Researcher: The target is an Ig-like C2-type domain of human papilin. The site is a stretch of strands and their neighbouring loops, and the binder is a helical minibinder of 94 residues.

Target sequence: LTISGLPPTVTVPEGDTARLLCVVAGESVNIRWSRNGLPVQADGHRVHQSPDGTLLIYNLRARDEGSYTCSAYQGSQAVSRSTEVK

Starting binder sequence: SLKAEAERLMREIYELQRKIAGDSKDVHNLYRNLRKAFRKGELKEWFKLIPSLEDYQEWARIMALAHGYSSDDAEKLAKELAEKMRELKEVAEQ

Co-folded model of the target and the binder:
Amino acid sequence: LTISGLPPTVTVPEGDTARLLCVVAGESVNIRWSRNGLPVQADGHRVHQSPDGTLLIYNLRARDEGSYTCSAYQGSQAVSRSTEVK
Amino acid sequence: SLKAEAERLMREIYELQRKIAGDSKDVHNLYRNLRKAFRKGELKEWFKLIPSLEDYQEWARIMALAHGYSSDDAEKLAKELAEKMRELKEVAEQ
Repeated sequence: LTISGLPPTVTVPEGDTARLLCVVAGESVNIRWSRNGLPVQADGHRVHQSPDGTLLIYNLRARDEGSYTCSAYQGSQAVSRSTEVK
Repeated sequence: SLKAEAERLMREIYELQRKIAGDSKDVHNLYRNLRKAFRKGELKEWFKLIPSLEDYQEWARIMALAHGYSSDDAEKLAKELAEKMRELKEVAEQ
């Protein structure tokens, strides 16, 4: 399992949409996101995870800053990679 | 006292998260945010960030797997962390 396509820092203007890509080689890999050490709760409005695993944060606010971690897992294998949203 | 119990639980949660996910910015940010909520008397409100402790436990298990733990150890560590979080939530509700 390998995560690619997630830059170490994502800078997004306040009010715009943050698009956090988590590209994983392979099929049937599960993807979960966490922020600042807690699982992200996709509310279907401002925070949404698309089917390919991309985390979308619409109308970004300053308090959305932080460390975001993508975890890719399949069976007993898992990998993670983090990015900083500013 | 409830204050002392909360402080003990927060330290134990921090140490478990470090063990599970490593010494990372995520773990440091969690501890900082948790202690900030405690100082402001907003710990009960902070727990709205964890609507399901079962989901939190599963996330912790996956993080432990990503950090190199076996399936058995990952499950054990995740269960311990979730239990500490549940205990803190109970203290916050008093």

How do the two meet?

Modeller: The structures and all effects on binding come from a prediction model, so they are plausible guesses, not measurements. Binder helix 2 lies against target N36, G37, S67 and E84. Binder L30, W46, L49, I50 and Y56 gather around target L38, in a loop, while helix 4 runs across the strands, meeting target R32, S34, T69 and Y73. The starting design is our running best until a mutant improves on it.

Researcher: What happens with D26Y in binder helix 2 and A66L in helix 4?

Modeller: The pair is predicted to weaken binding greatly. Binder D26 hydrogen-bonds to target S67 and T69, and binder A66 rests on target A78 and V79, but the mutant cannot be placed reliably on the target. The larger side chains may not fit, though neither can be blamed separately. Both are dropped.

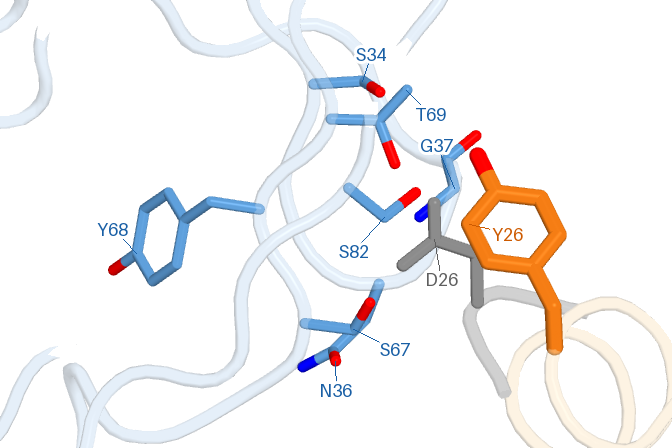
Binder D26Y near target N36, G37, S67 and T69, with the old side chain gray, the new one orange and target residues blue. Each close-up shows one of several predicted models, with close polar atoms joined by dashes; the text counts only contacts that most of the models share.

Researcher: And I50V, in the binder loop after helix 3?

Modeller: Computed binding goes down, so I50 stays. Valine still touches target L38, but binder L49 loses its contact there, while binder P51 gains one with target P39. Valine is a carbon smaller than isoleucine, which may loosen the hydrophobic cluster around target L38.

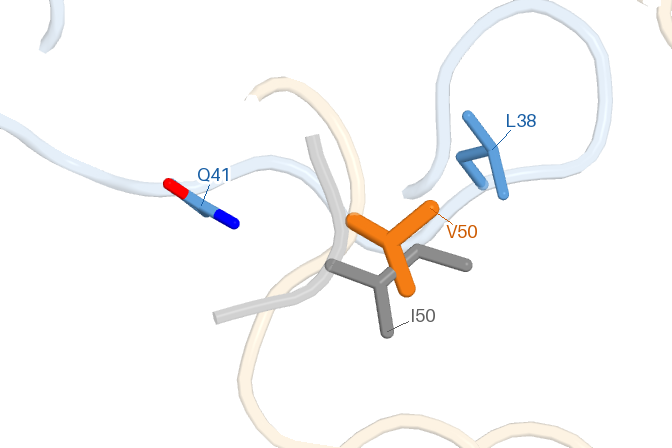
Binder I50V with target L38 and Q41.

Researcher: What about D26I with N33I, both in binder helix 2?

Modeller: This mutant is predicted to destabilize the complex and is set aside. Binder I26 touches target N36 and S67 but cannot make aspartate's hydrogen bonds, and position 33 loses its faint contact with target N36. Binder N29 also lets go of N36, and the salt bridge from binder K25 to target E84 disappears. Either substitution could be disturbing the helix's polar contacts.

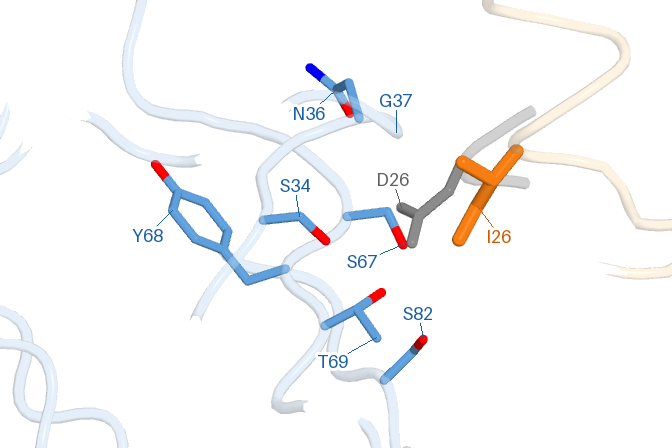
Binder D26I beside target N36, G37, S67 and T69.

Researcher: How does S71P, in binder helix 5, fare?

Modeller: Computed binding is essentially unchanged. The serine only grazes target S76, whereas proline sits against it. Closer contact with this target loop seems to add little, and the running best keeps serine.

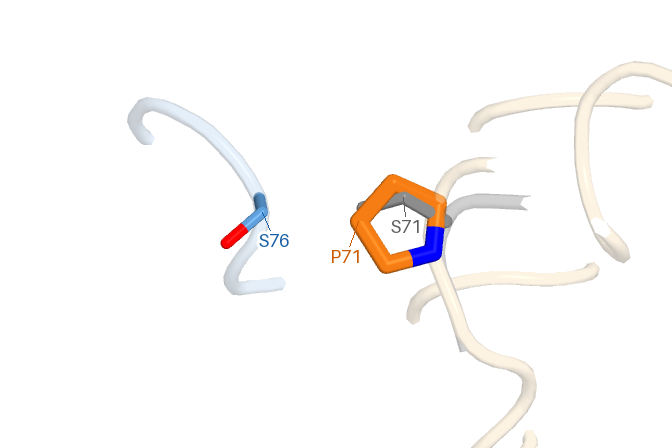
Binder S71P with target S76.

Researcher: What does Y56Q do in binder helix 4?

Modeller: It is predicted to weaken binding sharply. The tyrosine lies against target L38 and P39, while glutamine scarcely reaches P39. A flexible polar side chain is probably a poor replacement for a broad ring over these nonpolar residues. Y56 stays.

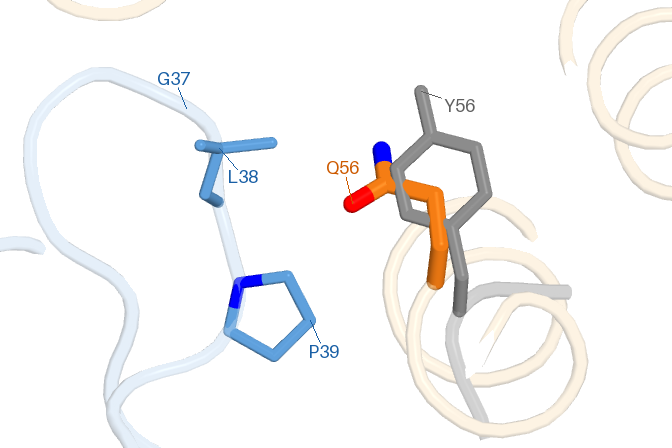
Binder Y56Q with target G37, L38 and P39.

Researcher: Suppose Q17M in binder helix 1 comes with L30F in helix 2.

Modeller: Computed binding falls steeply, and the pair is discarded. In the running best, binder Q17 brushes target G37, and binder L30 contacts target G37 and L38. The mutant has no dependable bound arrangement, so its contacts cannot tell us which substitution is responsible.

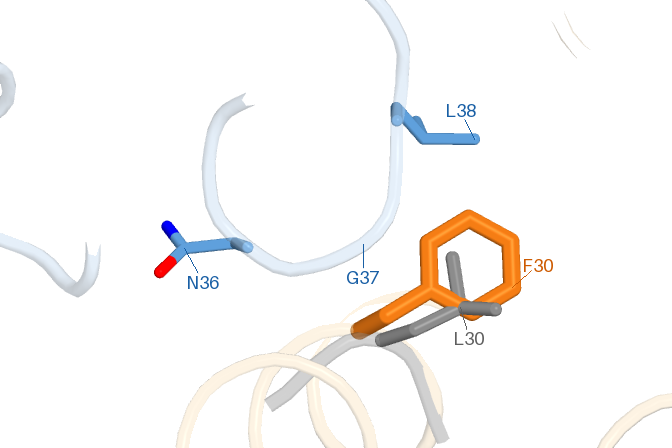
Binder L30F, laid onto the earlier design's pose, with target N36, G37 and L38.

Researcher: And L30F by itself?

Modeller: That is predicted to strengthen binding, and it becomes the running best. Phenylalanine meets target G37 and L38 just as leucine does, but its flat ring may cover them better, since glycine leaves the backbone accessible. This also points to Q17M as the problem in the previous pair, at least alongside F30.

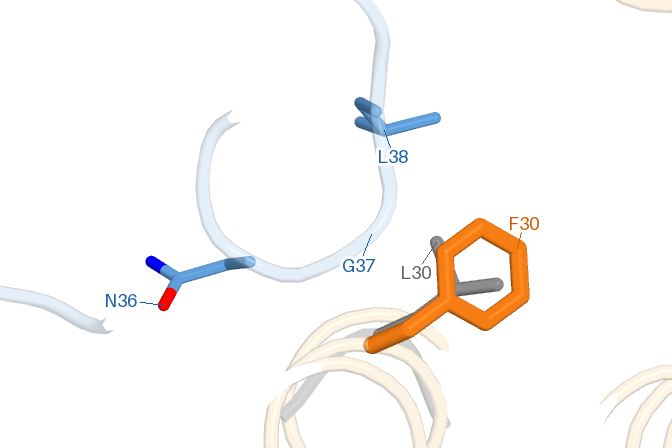
Binder L30F with target N36, G37 and L38.

Researcher: From there, what about F30L together with F47L, in binder helix 3?

Modeller: The complex is predicted to be strongly destabilized, so both phenylalanines stay. Binder L30 keeps target L38, but both it and binder D26 lose target G37, although binder W59 gains a hydrogen bond to target S34. Neither side chain at binder position 47 has a lasting target contact, so any effect from there is presumably indirect.

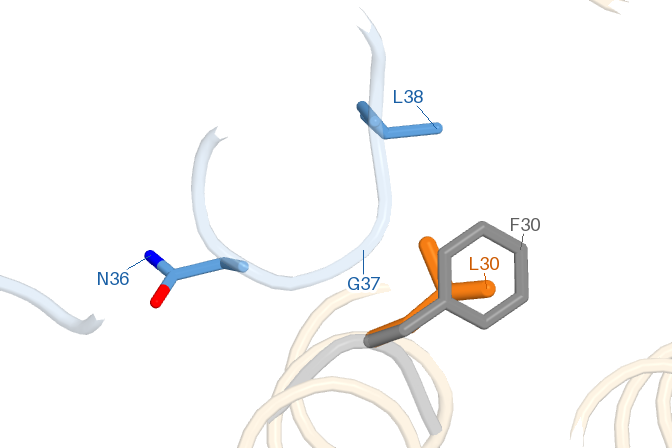
Binder F30L beside target N36, G37 and L38.

Researcher: How does the loop substitution I50V behave with F30 in place?

Modeller: It is again predicted to weaken binding and is not kept. Valine now only skims target L38, and binder L49 loses that residue too. New contacts from binder P51 to target P39 and binder W59 to target S34 apparently cannot make up for the looser cluster.

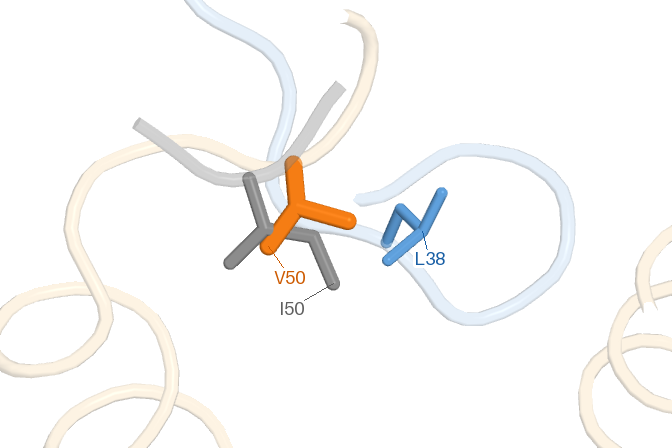
Binder I50V with target L38.

Researcher: What about I62L in binder helix 4?

Modeller: Computed binding drops a long way, so I62 remains. Both side chains lie against target Y73, and the contacts do not explain the loss. Leucine has the same size but branches farther from the backbone, so exact shape may matter here.

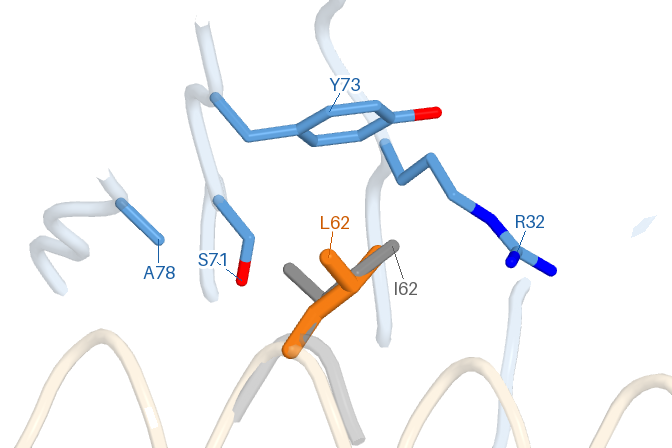
Binder I62L with target R32, S71, Y73 and A78.

Researcher: And N29Q in binder helix 2 with D55L in helix 4?

Modeller: Together they are predicted to weaken binding severely, and neither is kept. Binder Q29 still touches target N36 but lacks asparagine's hydrogen bond. Binder L55 gives up the salt bridge to target R32 for a glancing contact with target P39. Losing these polar pairings is a likely cause, though their shares cannot be separated.

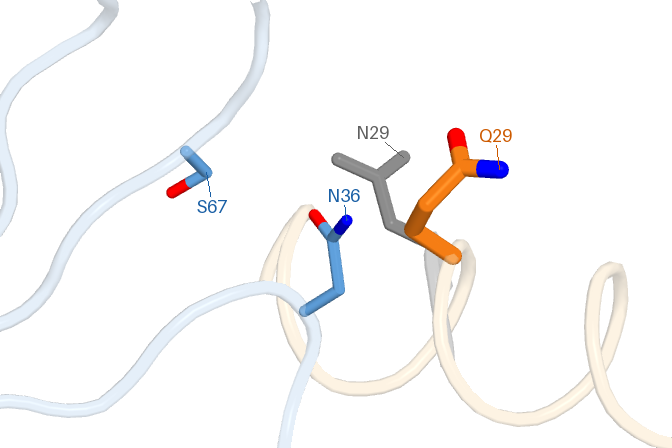
Binder N29Q with target N36 and S67.

Researcher: What comes of D26A in binder helix 2 with W46F in helix 3?

Modeller: This mutant is predicted to stabilize the complex, and both substitutions join F30 in the running best. Binder A26 rests on target N36, giving up aspartate's contact with target G37 and its hydrogen bonds to S67 and T69. Binder F46 meets target L38, as tryptophan does. Meanwhile binder W59 gains a hydrogen bond to target S34, and binder M63 a contact with target T69. Helix 4 may sit better, but this pair alone cannot assign the credit.

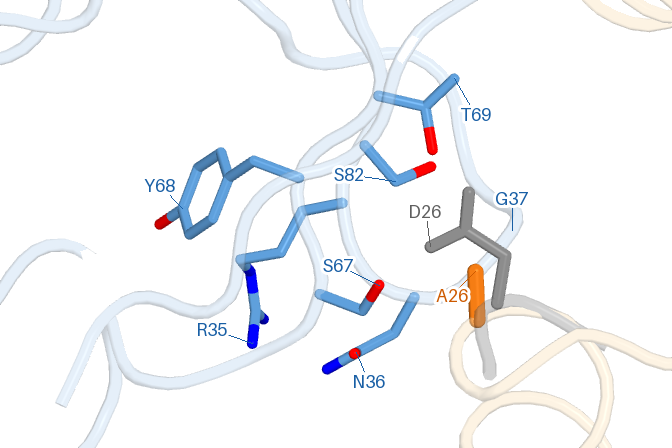
Binder D26A near target N36, G37, S67 and T69.

Researcher: What does F47L in helix 3 do alone in this binder?

Modeller: Computed binding goes down, and F47 is retained. Neither side chain engages the target consistently, yet binder F46 loses target L38 and binder W59 loses its hydrogen bond to target S34. F47 may support the interface from within the binder.

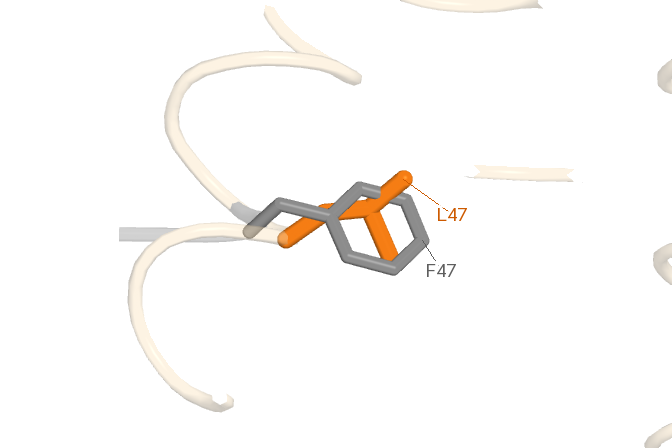
Binder F47L, with no target residue close enough to be drawn.

Researcher: How about E58Y in binder helix 4?

Modeller: It is predicted to destabilize the complex greatly, so E58 stays. Glutamate hardly reaches target R32, while tyrosine lies against target R32 and Y73. However, binder Y56 and W59 both lose target P39, and W59 loses its hydrogen bond to target S34. The new ring seems to gain its contacts at the expense of more valuable ones, and it also removes a negative charge near the arginine.

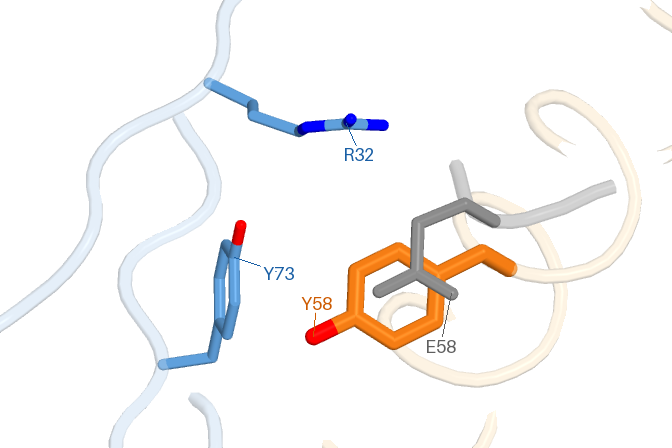
Binder E58Y with target R32 and Y73.

Researcher: What if binder position 26 returns to aspartate, with A26D?

Modeller: Computed binding falls sharply, and alanine stays. Aspartate regains target G37 and the hydrogen bonds to target S67 and T69, while binder F46 loses target L38. This isolates a benefit of alanine when F46 is present. Stripping water from a charged group may cost more than those hydrogen bonds repay. The earlier tyrosine and isoleucine may be too bulky, though each comes with another substitution.

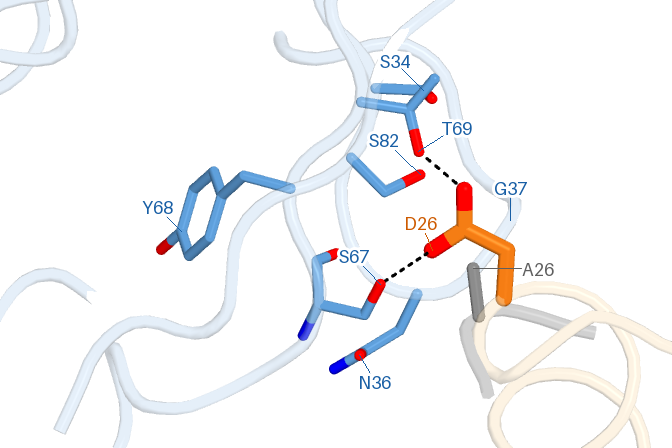
Binder A26D near target N36, G37, S67 and T69.

Researcher: And F30L with K40R, both in binder helix 2?

Modeller: Predicted binding stays about level, and the running best is unchanged. Leucine keeps target L38 but loses G37, and neither lysine nor arginine at binder position 40 holds a target contact. Either phenylalanine matters less in this background or arginine offsets its loss.

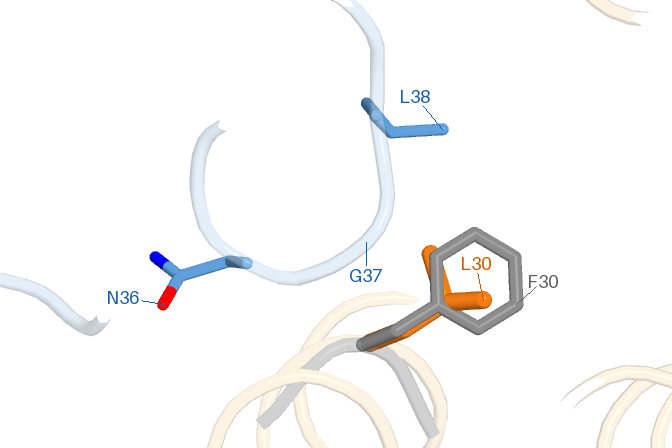
Binder F30L with target N36, G37 and L38.

Researcher: What about F30L with A82V, in binder helix 5?

Modeller: That combination is predicted to weaken binding and is dropped. Here leucine keeps both target G37 and L38, and binder position 82 has no persistent target contact either way. Binder Y56 gains a hydrogen bond to the backbone of target G37, but binder W59 loses its hydrogen bond to target S34 and its contact with P39. Helix 4 may shift, through either substitution.

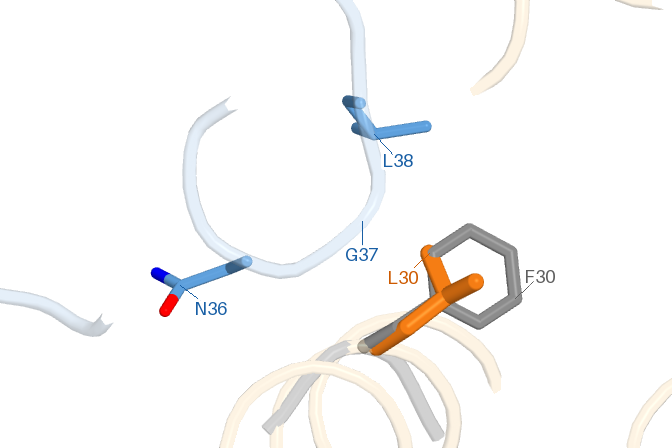
Binder F30L near target N36, G37 and L38.

Researcher: Which design is best overall?

Modeller: The one carrying D26A, L30F and W46F. Its computed binding is far better than the starting design's, and its interface is predicted with confidence.

Final binder sequence: SLKAEAERLMREIYELQRKIAGDSKAVHNFYRNLRKAFRKGELKEFFKLIPSLEDYQEWARIMALAHGYSSDDAEKLAKELAEKMRELKEVAEQ

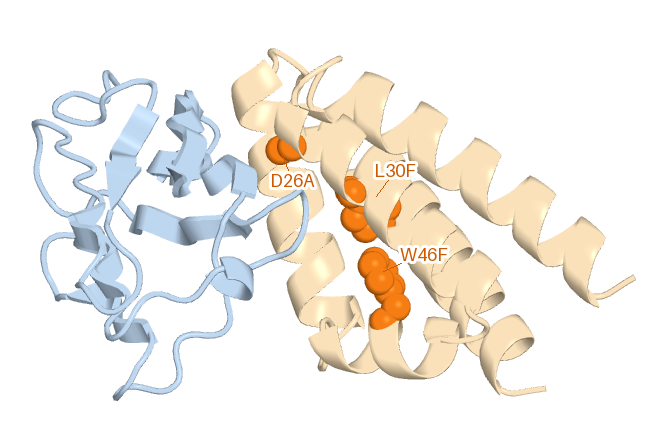
The whole final complex, with the target pale blue, the binder pale orange and the side chains changed by D26A, L30F and W46F as orange spheres.

Researcher: So what does this target want from a binder?

Modeller: The predictions favor a close hydrophobic cover over target G37, L38 and P39, built from binder F30, F46, L49, I50, Y56 and W59. They prefer isoleucine to valine at 50 and tyrosine to glutamine at 56. Phenylalanine at 30 helps in at least one background, while F46 has no demonstrated advantage of its own.

Around that cover, they favor a small, uncharged alanine at binder position 26 and isoleucine at 62 against target Y73. They also favor keeping binder N29 hydrogen-bonded to target N36 and binder D55 paired with target R32, although those are only changed together. Binder F47 appears worth keeping as indirect support.

The changes to avoid are aspartate at 26 alongside F46, tyrosine at 58, methionine at 17 alongside F30, and possibly bulk at 26 or 66. In these predictions, an added contact or hydrogen bond tends not to pay when it comes with a looser hold on target L38 or P39.